# Mutating a minibinder against RaiA

The target is the ribosome-associated translation inhibitor RaiA from Bacteroidota.

Target sequence: MRIIIETPDFKASPSLKTFIESKVAKLEKLHKGIISAEITLEIDVKKTKEVIRCTLILNIPGKDEYVKASSSIFEDAILKAVEAAQRRLRIRKTQTLLDRKKGVKVKSR

Starting binder sequence: GPYRLYVTTATEKETIELVKLVKKYLPKAQIFLKDKKQKKPYYVNNAKEVKEVFEELKGAKTLKVKVSGKKSKKEFEKLVKLAKKLAKQ

Computed backbone of the complex, before any changes:
């Protein structure tokens, strides 16, 4: 799985990149077919408030997964996005198992 | 709640000492370094990364340092102590 990190509003440090890579790598345990994970960290400033937005896109054959999370802290925004992606991958895994068990879907023929 | 502190430093040594002090009192703090010439601030977590920023910027500059994070009730006194130490500099 290739990991792509984008930080349009700041220059990320090696320690931040390592943190992201370690958390995102956990997603491959839930789905072996992930080709790439693209993480974008943005800082949105409104008045006196800063919001960190984490967008995570998983490139998977058939259908990509797309999640967003936000927080005032990078670590929290990243963890929330990874947790949301884990939930999407678990739902996807369950749906695949159900489709295999059915074998044939009901049709209007 | 969220907090932000701004400090201007004149040298690499001052910046390293500031980052060490911040991480001592606020280990989860987020630290950004910005030079006037650069559009994007640099995120740093330790003295080594501060040194790397100064190597990239090729020389000592006056830097704007932003420290941000999320304070709890327990962290408030640490934040006050940090602010007092910075004011003495």
């Amino acid at each position: 799985m290739r990991i792509i990190i984008e930080t349009p509003d700041f220059k990320a440090s090696p320690s931040l990149k390592t943190f992201i890579e370690s958390k995102v790598a956990k997603l491959e345990k839930l789905h072996k077919g992930i080709i790439s994970a693209e993480i974008t960290l943005e800082i949105d400033v409104k008045k006196t408030k800063e919001v960190i937005r984490c967008t995570l896109i998983l490139n998977i054959p058939g259908k990509d997964e797309y999640v967003k999370a936000s927080s005032s802290i990078f670590e929290d925004a990243i963890l929330k996005a990874v947790e949301a992606a884990q939930r999407r991958l678990r739902i996807r895994k369950t749906q695949t198992l159900l489709d295999r068990k059915k074998g044939v879907k009901v049709k209007s023929r | 709640g969220p907090y932000r502190l701004y400090v201007t430093t004149a040298t690499e040594k001052e910046t390293i000492e500031l980052v060490k002090l911040v991480k001592k009192y606020l280990p989860k703090a987020q630290i950004f370094l910005k030079d006037k010439k650069q559009k994007k601030p640099y995120y740093v977590n330790n003295a080594k990364e501060v040194k790397e920023v100064f190597e990239e910027l090729k020389g000592a500059k006056t830097l704007k340092v932003k420290v941000s994070g999320k304070k709890s009730k327990k962290e408030f006194e640490k934040l006050v102590k940090l602010a007092k130490k910075l004011a003495k500099q």

All structures and binding outcomes here are computational estimates, and none has been measured.

1. In the K40W+G69V variant, predicted recognition of the target is far poorer. Binder loop residue K40 hydrogen-bonds to the backbone of target P8 and lies against P8, D9 and F10. Tryptophan keeps all but the P8 packing, while V69 loses the glycine's faint contact with target I73. These small changes do not explain so large a drop. The starting design remains the running best.

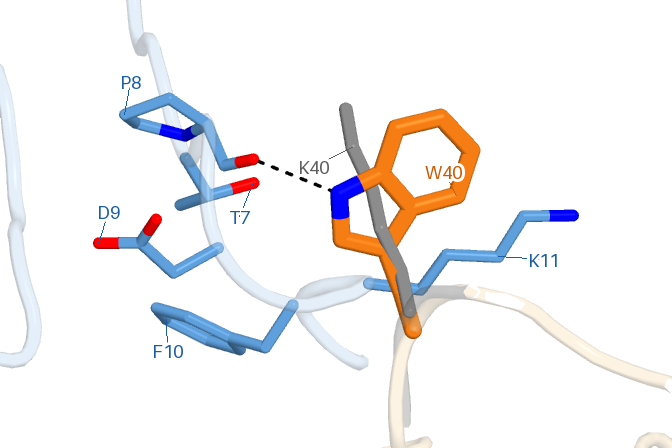
K40W is shown beside target P8, D9 and F10, with the old side chain gray, the new one orange and target residues blue. These views use one predicted model apiece and draw its polar contacts as dashes; the text follows the consensus of the predictions, so the two can differ.

2. Basically, Q30N+K66R moves predicted binding nowhere. In the binder's loop, the shorter N30 still hydrogen-bonds to the backbone of target S72 and F74 but stops packing against I73, which binder K28 picks up. On the third strand, R66 preserves the salt bridge to target E50, which loses its bridge to binder R4 and gains a hydrogen bond from binder S68. The trades may cancel, and neither mutation is kept.

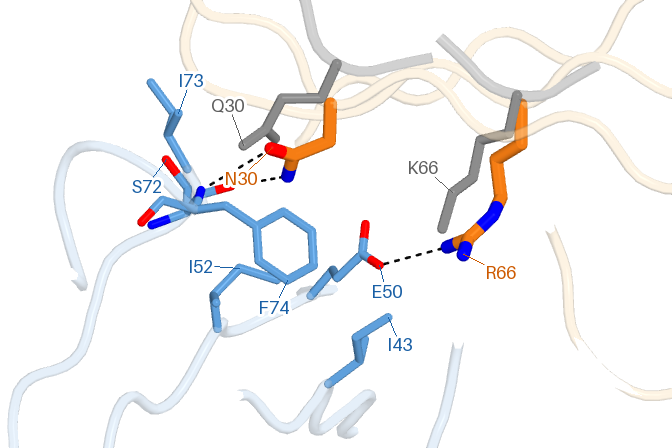
Q30N+K66R is shown with target E50, S72, I73 and F74.

3. L5P+Q30N likely favors complex formation in the model. N30 holds the target's S72 backbone and rests on I73 and F74, giving up the F74 hydrogen bond. Binder position 5 makes no lasting contact before or after, but nearby Y3 now pairs backbone to backbone with target K47 and packs against T48 and K49. Proline may stiffen this loop usefully, though its effect is not isolated. Despite losing the binder's R4 salt bridge and K70 packing, this candidate becomes the running best.

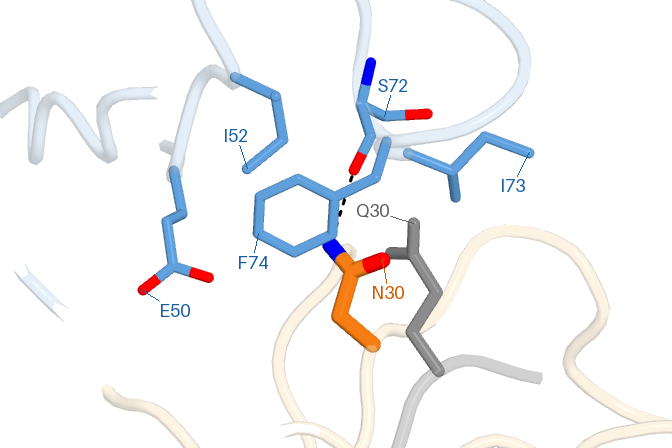
Q30N is shown near target S72, I73 and F74.

4. In the K40E+P41G variant, computed recognition is poorer. Binder E40 lies against target F10 and now D9, another acid. G41 keeps the backbone hydrogen bond to target K11 but lacks proline's packing on F10, and binder Y3 loses its pairing with target K47. Charge repulsion or a looser loop could contribute, and both mutations are dropped.

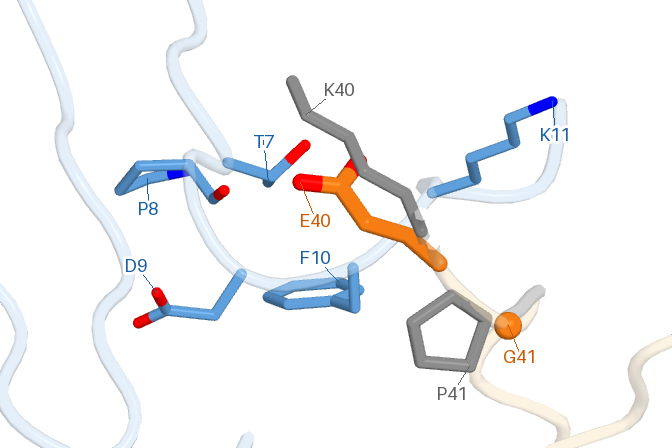
K40E+P41G is shown along target residues T7 to K11.

5. D35L+Y43H pushes predicted binding upward. Histidine preserves the tyrosine's packing on target F10, L16 and F74 and its backbone bond to K11. It trades a hydrogen bond to target E75 for one to S13, which binder E49 releases. A smaller polar ring may suit this spot, where a serine borders a hydrophobic patch. Binder loop position 35 has no steady contact either way, but L35 cannot be ruled out as a contributor. Both mutations join the running best.

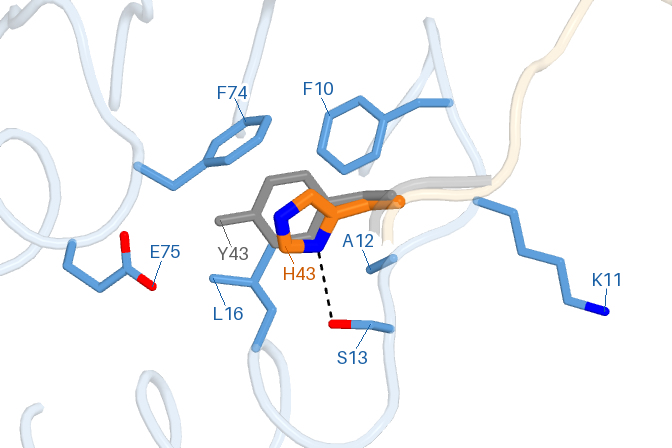
Y43H is shown among target F10, S13, L16, F74 and E75.

6. K28I+N46R is predicted to strongly disfavor complex formation. Beforehand, these binder loop residues only graze the target, K28 at S72 and I73, and N46 at S15. The candidate cannot be placed reliably on the target, so there are no trustworthy new contacts to explain the drop. It is set aside.

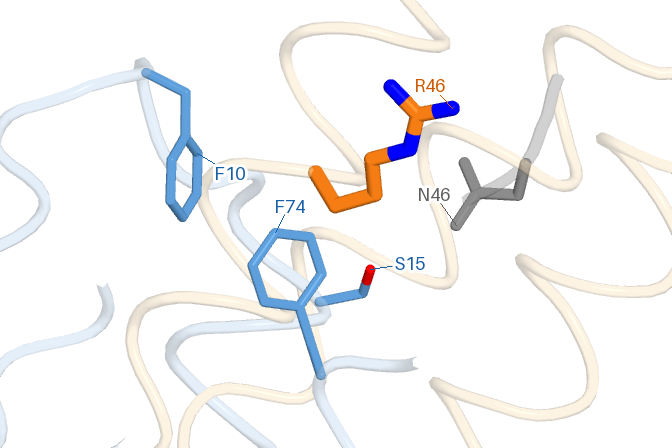
N46R is shown near target F10, S15 and F74, with the variant laid onto the earlier design's pose.

7. In the T9E+K66R variant, modelled recognition is better. R66 retains lysine's salt bridge to target E50, and binder Y3 gains packing on target V45. Position 9, on the binder's first strand, has no persistent contact as either residue. Arginine can engage a carboxylate through two nitrogens, but K66R brought no net gain in candidate 2, so T9E or the changed background may matter. Both mutations are carried forward.

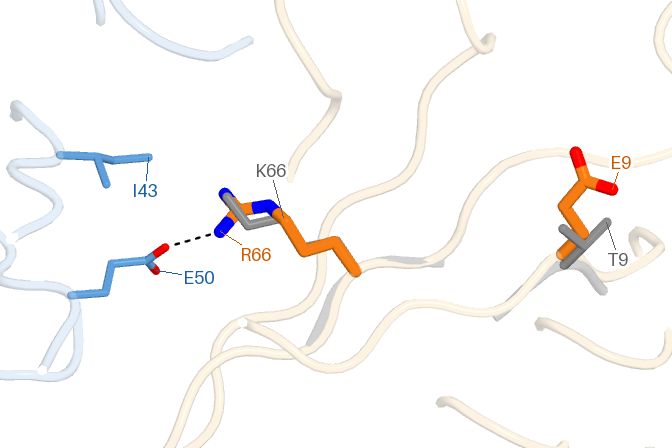
T9E+K66R is shown with target I43 and E50.

8. Basically, K28R+E49M pushes expected binding downward. R28 remains at the fringe of the interface. On the binder's second helix, E49 hydrogen-bonds to both the side chain and backbone of target S15, whereas methionine only packs against S15 and L16. Binder H43 also loses its bond to target S13, and binder F32 and P41 come off target F10. The start of this target helix probably prefers a hydrogen-bond acceptor. The running best stands.

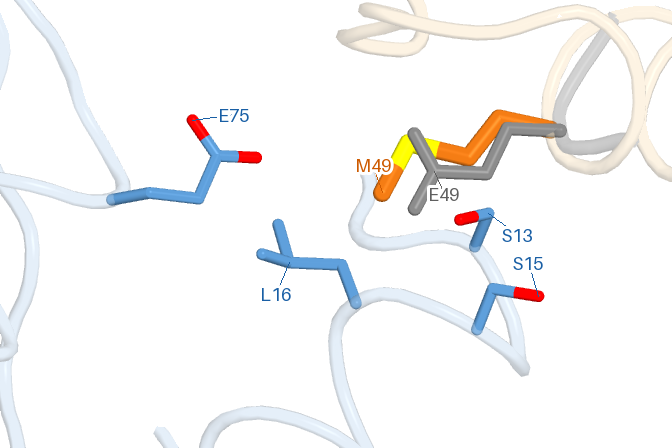
E49M is shown near target S13, S15 and L16, with the old binder laid onto the new pose.

9. G1A+K70A likely disfavors complex formation, as modelled. The binder's first residue brushes target K47 and T48 as glycine, and only T48 as alanine. Its loop position 70 has no stable contact in either form. The contacts offer no clear explanation, and the candidate is dropped.

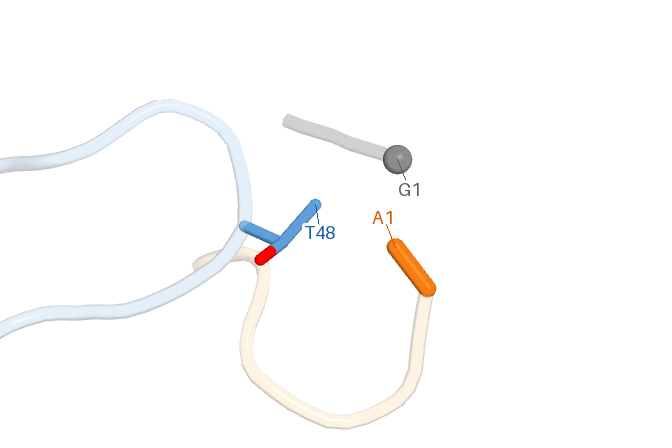
G1A is shown beside target T48, with the old binder laid onto the new pose.

10. In the F32I+S68E variant, predicted recognition is much poorer. From the binder's second strand, F32 spans target F10, I43 and F74, while isoleucine reaches only F74. Binder E68 puts a negative charge against target E50, which serine scarcely touched, and binder Y3 loses its hold on target V45 and K47. Reduced hydrophobic cover and repulsion are both plausible causes, and neither mutation is kept.

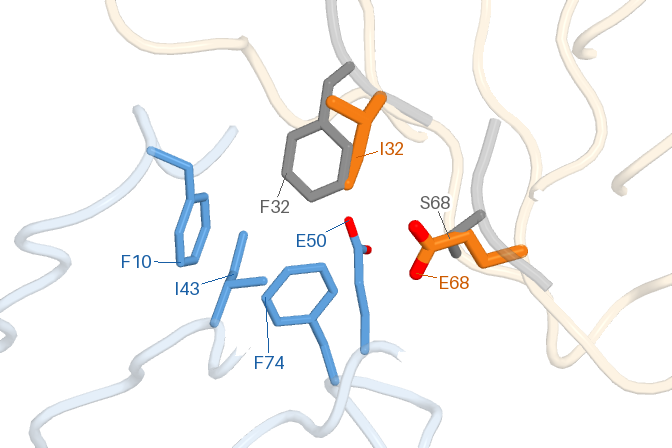
F32I+S68E is shown with target F10, I43, E50 and F74.

11. N46L+E52T pushes computed binding downward. Leucine turns a glancing contact with target S15 into packing, while threonine on the binder's second helix loses a light touch on target P14. Binder N30 also slips off target I73. A greasy side chain may gain little against a serine, but the cause is unresolved. The running best is unchanged.

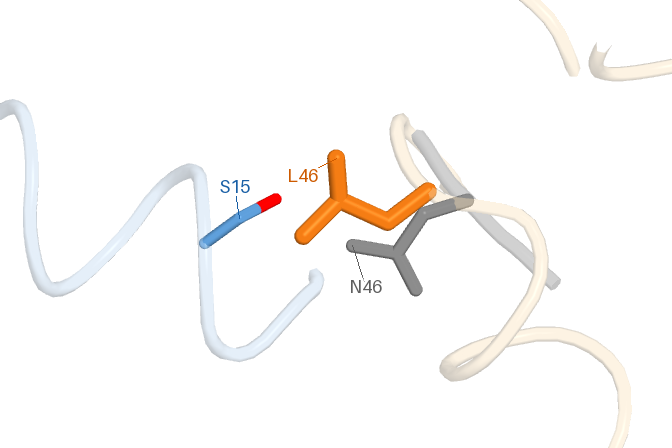
N46L is shown next to target S15.

12. K40R+P41Y is expected to leave complex formation essentially unaffected. R40 loses the hydrogen bond to the target's P8 backbone and only skims F10 and K11. Y41 gives up packing on F10 but keeps the backbone pairing with K11, and binder E49 gains contact with target S13. The lost contacts seem dispensable in this combination, but with no clear gain the candidate is not adopted.

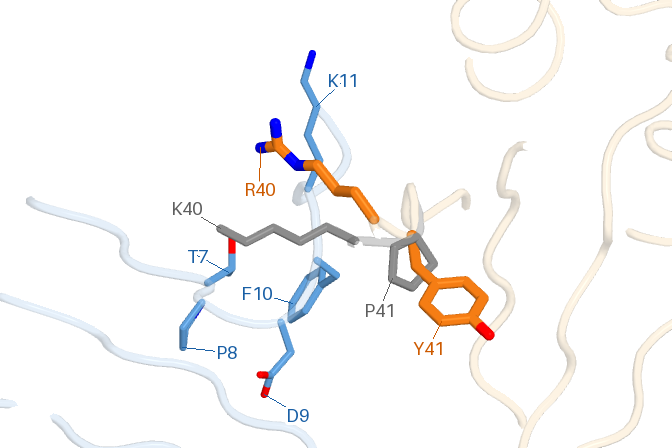
K40R+P41Y is shown alongside target P8, F10 and K11.

13. In the E52D+R66D variant, modelled recognition is poorer. The shorter D52 no longer reaches target P14, and D66 abolishes the salt bridge to target E50. Binder S68 gains a hydrogen bond to E50, while binder K40 loses its bond to target P8. Charge reversal opposite an acid is the natural suspect, although position 52 also changed in candidate 11 and may share the blame. Both mutations are discarded.

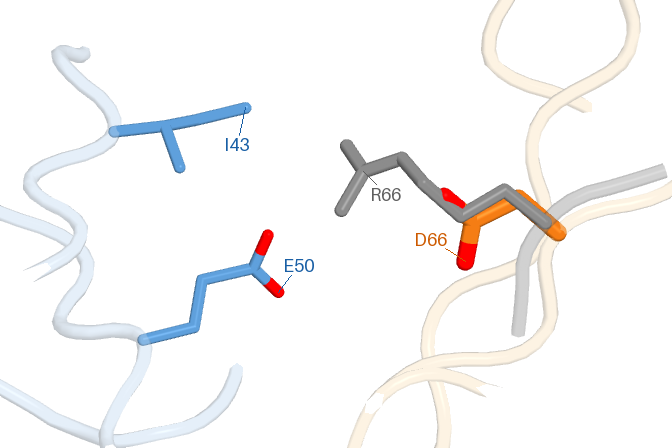
R66D is shown with target I43 and E50.

14. Basically, P41H+N45T drives predicted binding far downward. H41 keeps the backbone bond to target K11 but leaves F10, while T45, also in a binder loop, keeps the hydrogen bond to target S15 and adds packing. Candidate 12 tolerated the same F10 loss, so more telling may be binder Y3 letting go of target V45, K47 and T48. The running best stays.

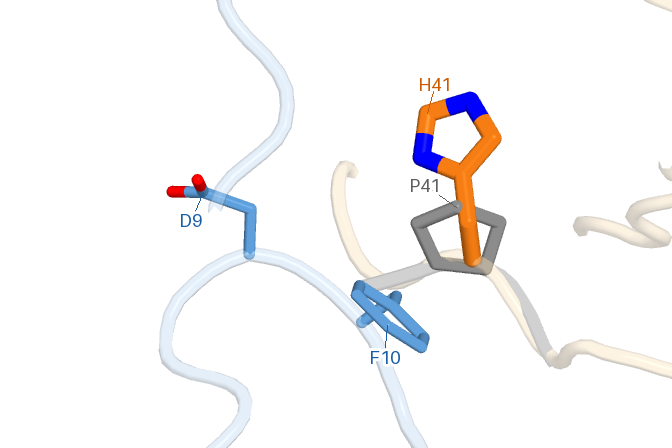
P41H is shown beside target D9 and F10.

15. K40H+P41F likely disfavors complex formation in the prediction. H40 merely grazes target P8 and D9, losing lysine's hydrogen bond and packing, and F41 retains only the backbone bond to target K11. Locally this resembles candidate 12, but here binder Y3 also loses target V45 and K47, which may account for the difference. The candidate is not kept.

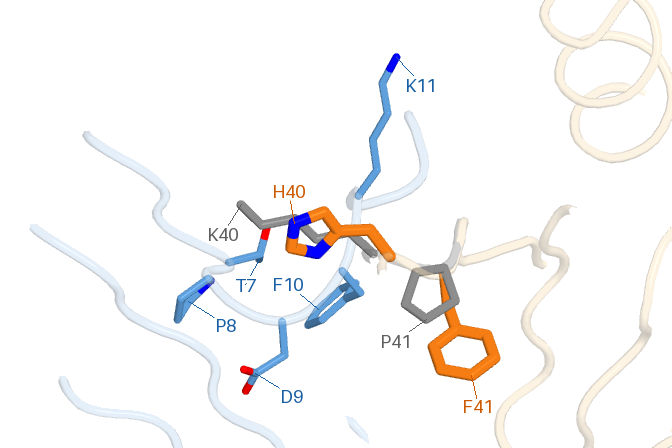
K40H+P41F is shown along target residues T7 to K11.

16. In the H43F+N45Q variant, computed recognition is poorer. Phenylalanine covers target F10, L16 and F74 but cannot make histidine's hydrogen bond to S13. The longer Q45 leaves target S15 to bond with S13, E75 and the L16 backbone. Elsewhere, losses include the salt bridge from binder E56 to target K11. The rearranged polar network apparently fails to compensate, and the running best holds.

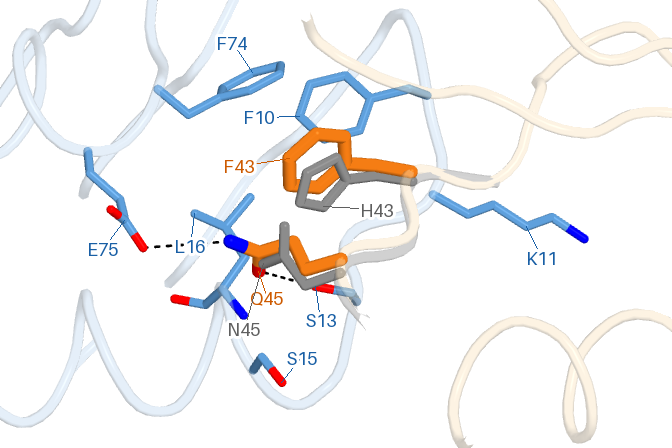
H43F+N45Q is shown among target F10, S13, S15, L16, F74 and E75.

The best design overall is candidate 7, which carries L5P+T9E+Q30N+D35L+Y43H+K66R. It is predicted to bind far better than the start, with a confidently modelled interface.

Final binder sequence: GPYRPYVTEATEKETIELVKLVKKYLPKANIFLKLKKQKKPYHVNNAKEVKEVFEELKGAKTLKVRVSGKKSKKEFEKLVKLAKKLAKQ

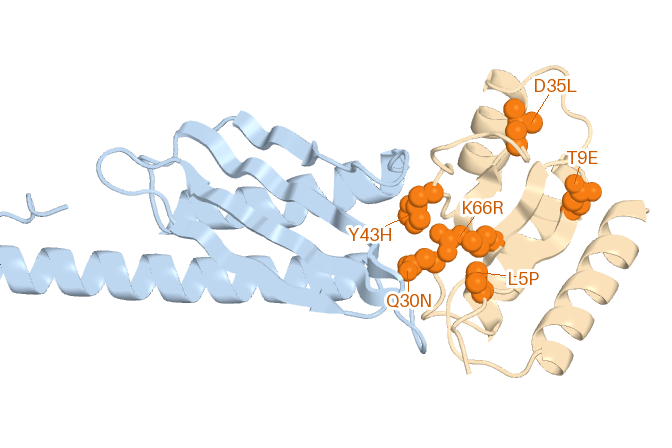
The whole final complex is shown with the target pale blue, the binder pale orange and the side chains that differ from the start as orange spheres.

The predictions favor a binder that covers the target's hydrophobic F10, I43, L16 and F74 with two rings: phenylalanine at binder position 32, and at 43 a histidine that also bonds to target S13. Around them, they favor matched polar partners, with binder N45 and E49 on target S15, an amide at binder position 30 on the target's S72 backbone, binder E56 opposite target K11, and a positive charge at binder position 66 opposite target E50. Backbone pairing completes the interface, joining binder positions 41 and 43 to target K11 and binder Y3 to target K47. Every candidate seen to lose that Y3 pairing has weaker predicted binding. Binder P5, E9 and L35 accompany gains without steady contacts, so their separate roles are unknown.

Because the mutations come in pairs, the cautions are inferences. The predictions argue against shrinking binder F32, replacing binder E49 with a nonpolar side chain, or placing an acid at binder position 66 or 68 near target E50. They also give no reason to replace binder K40, P41, N46 or E52, since no candidate that does so improves.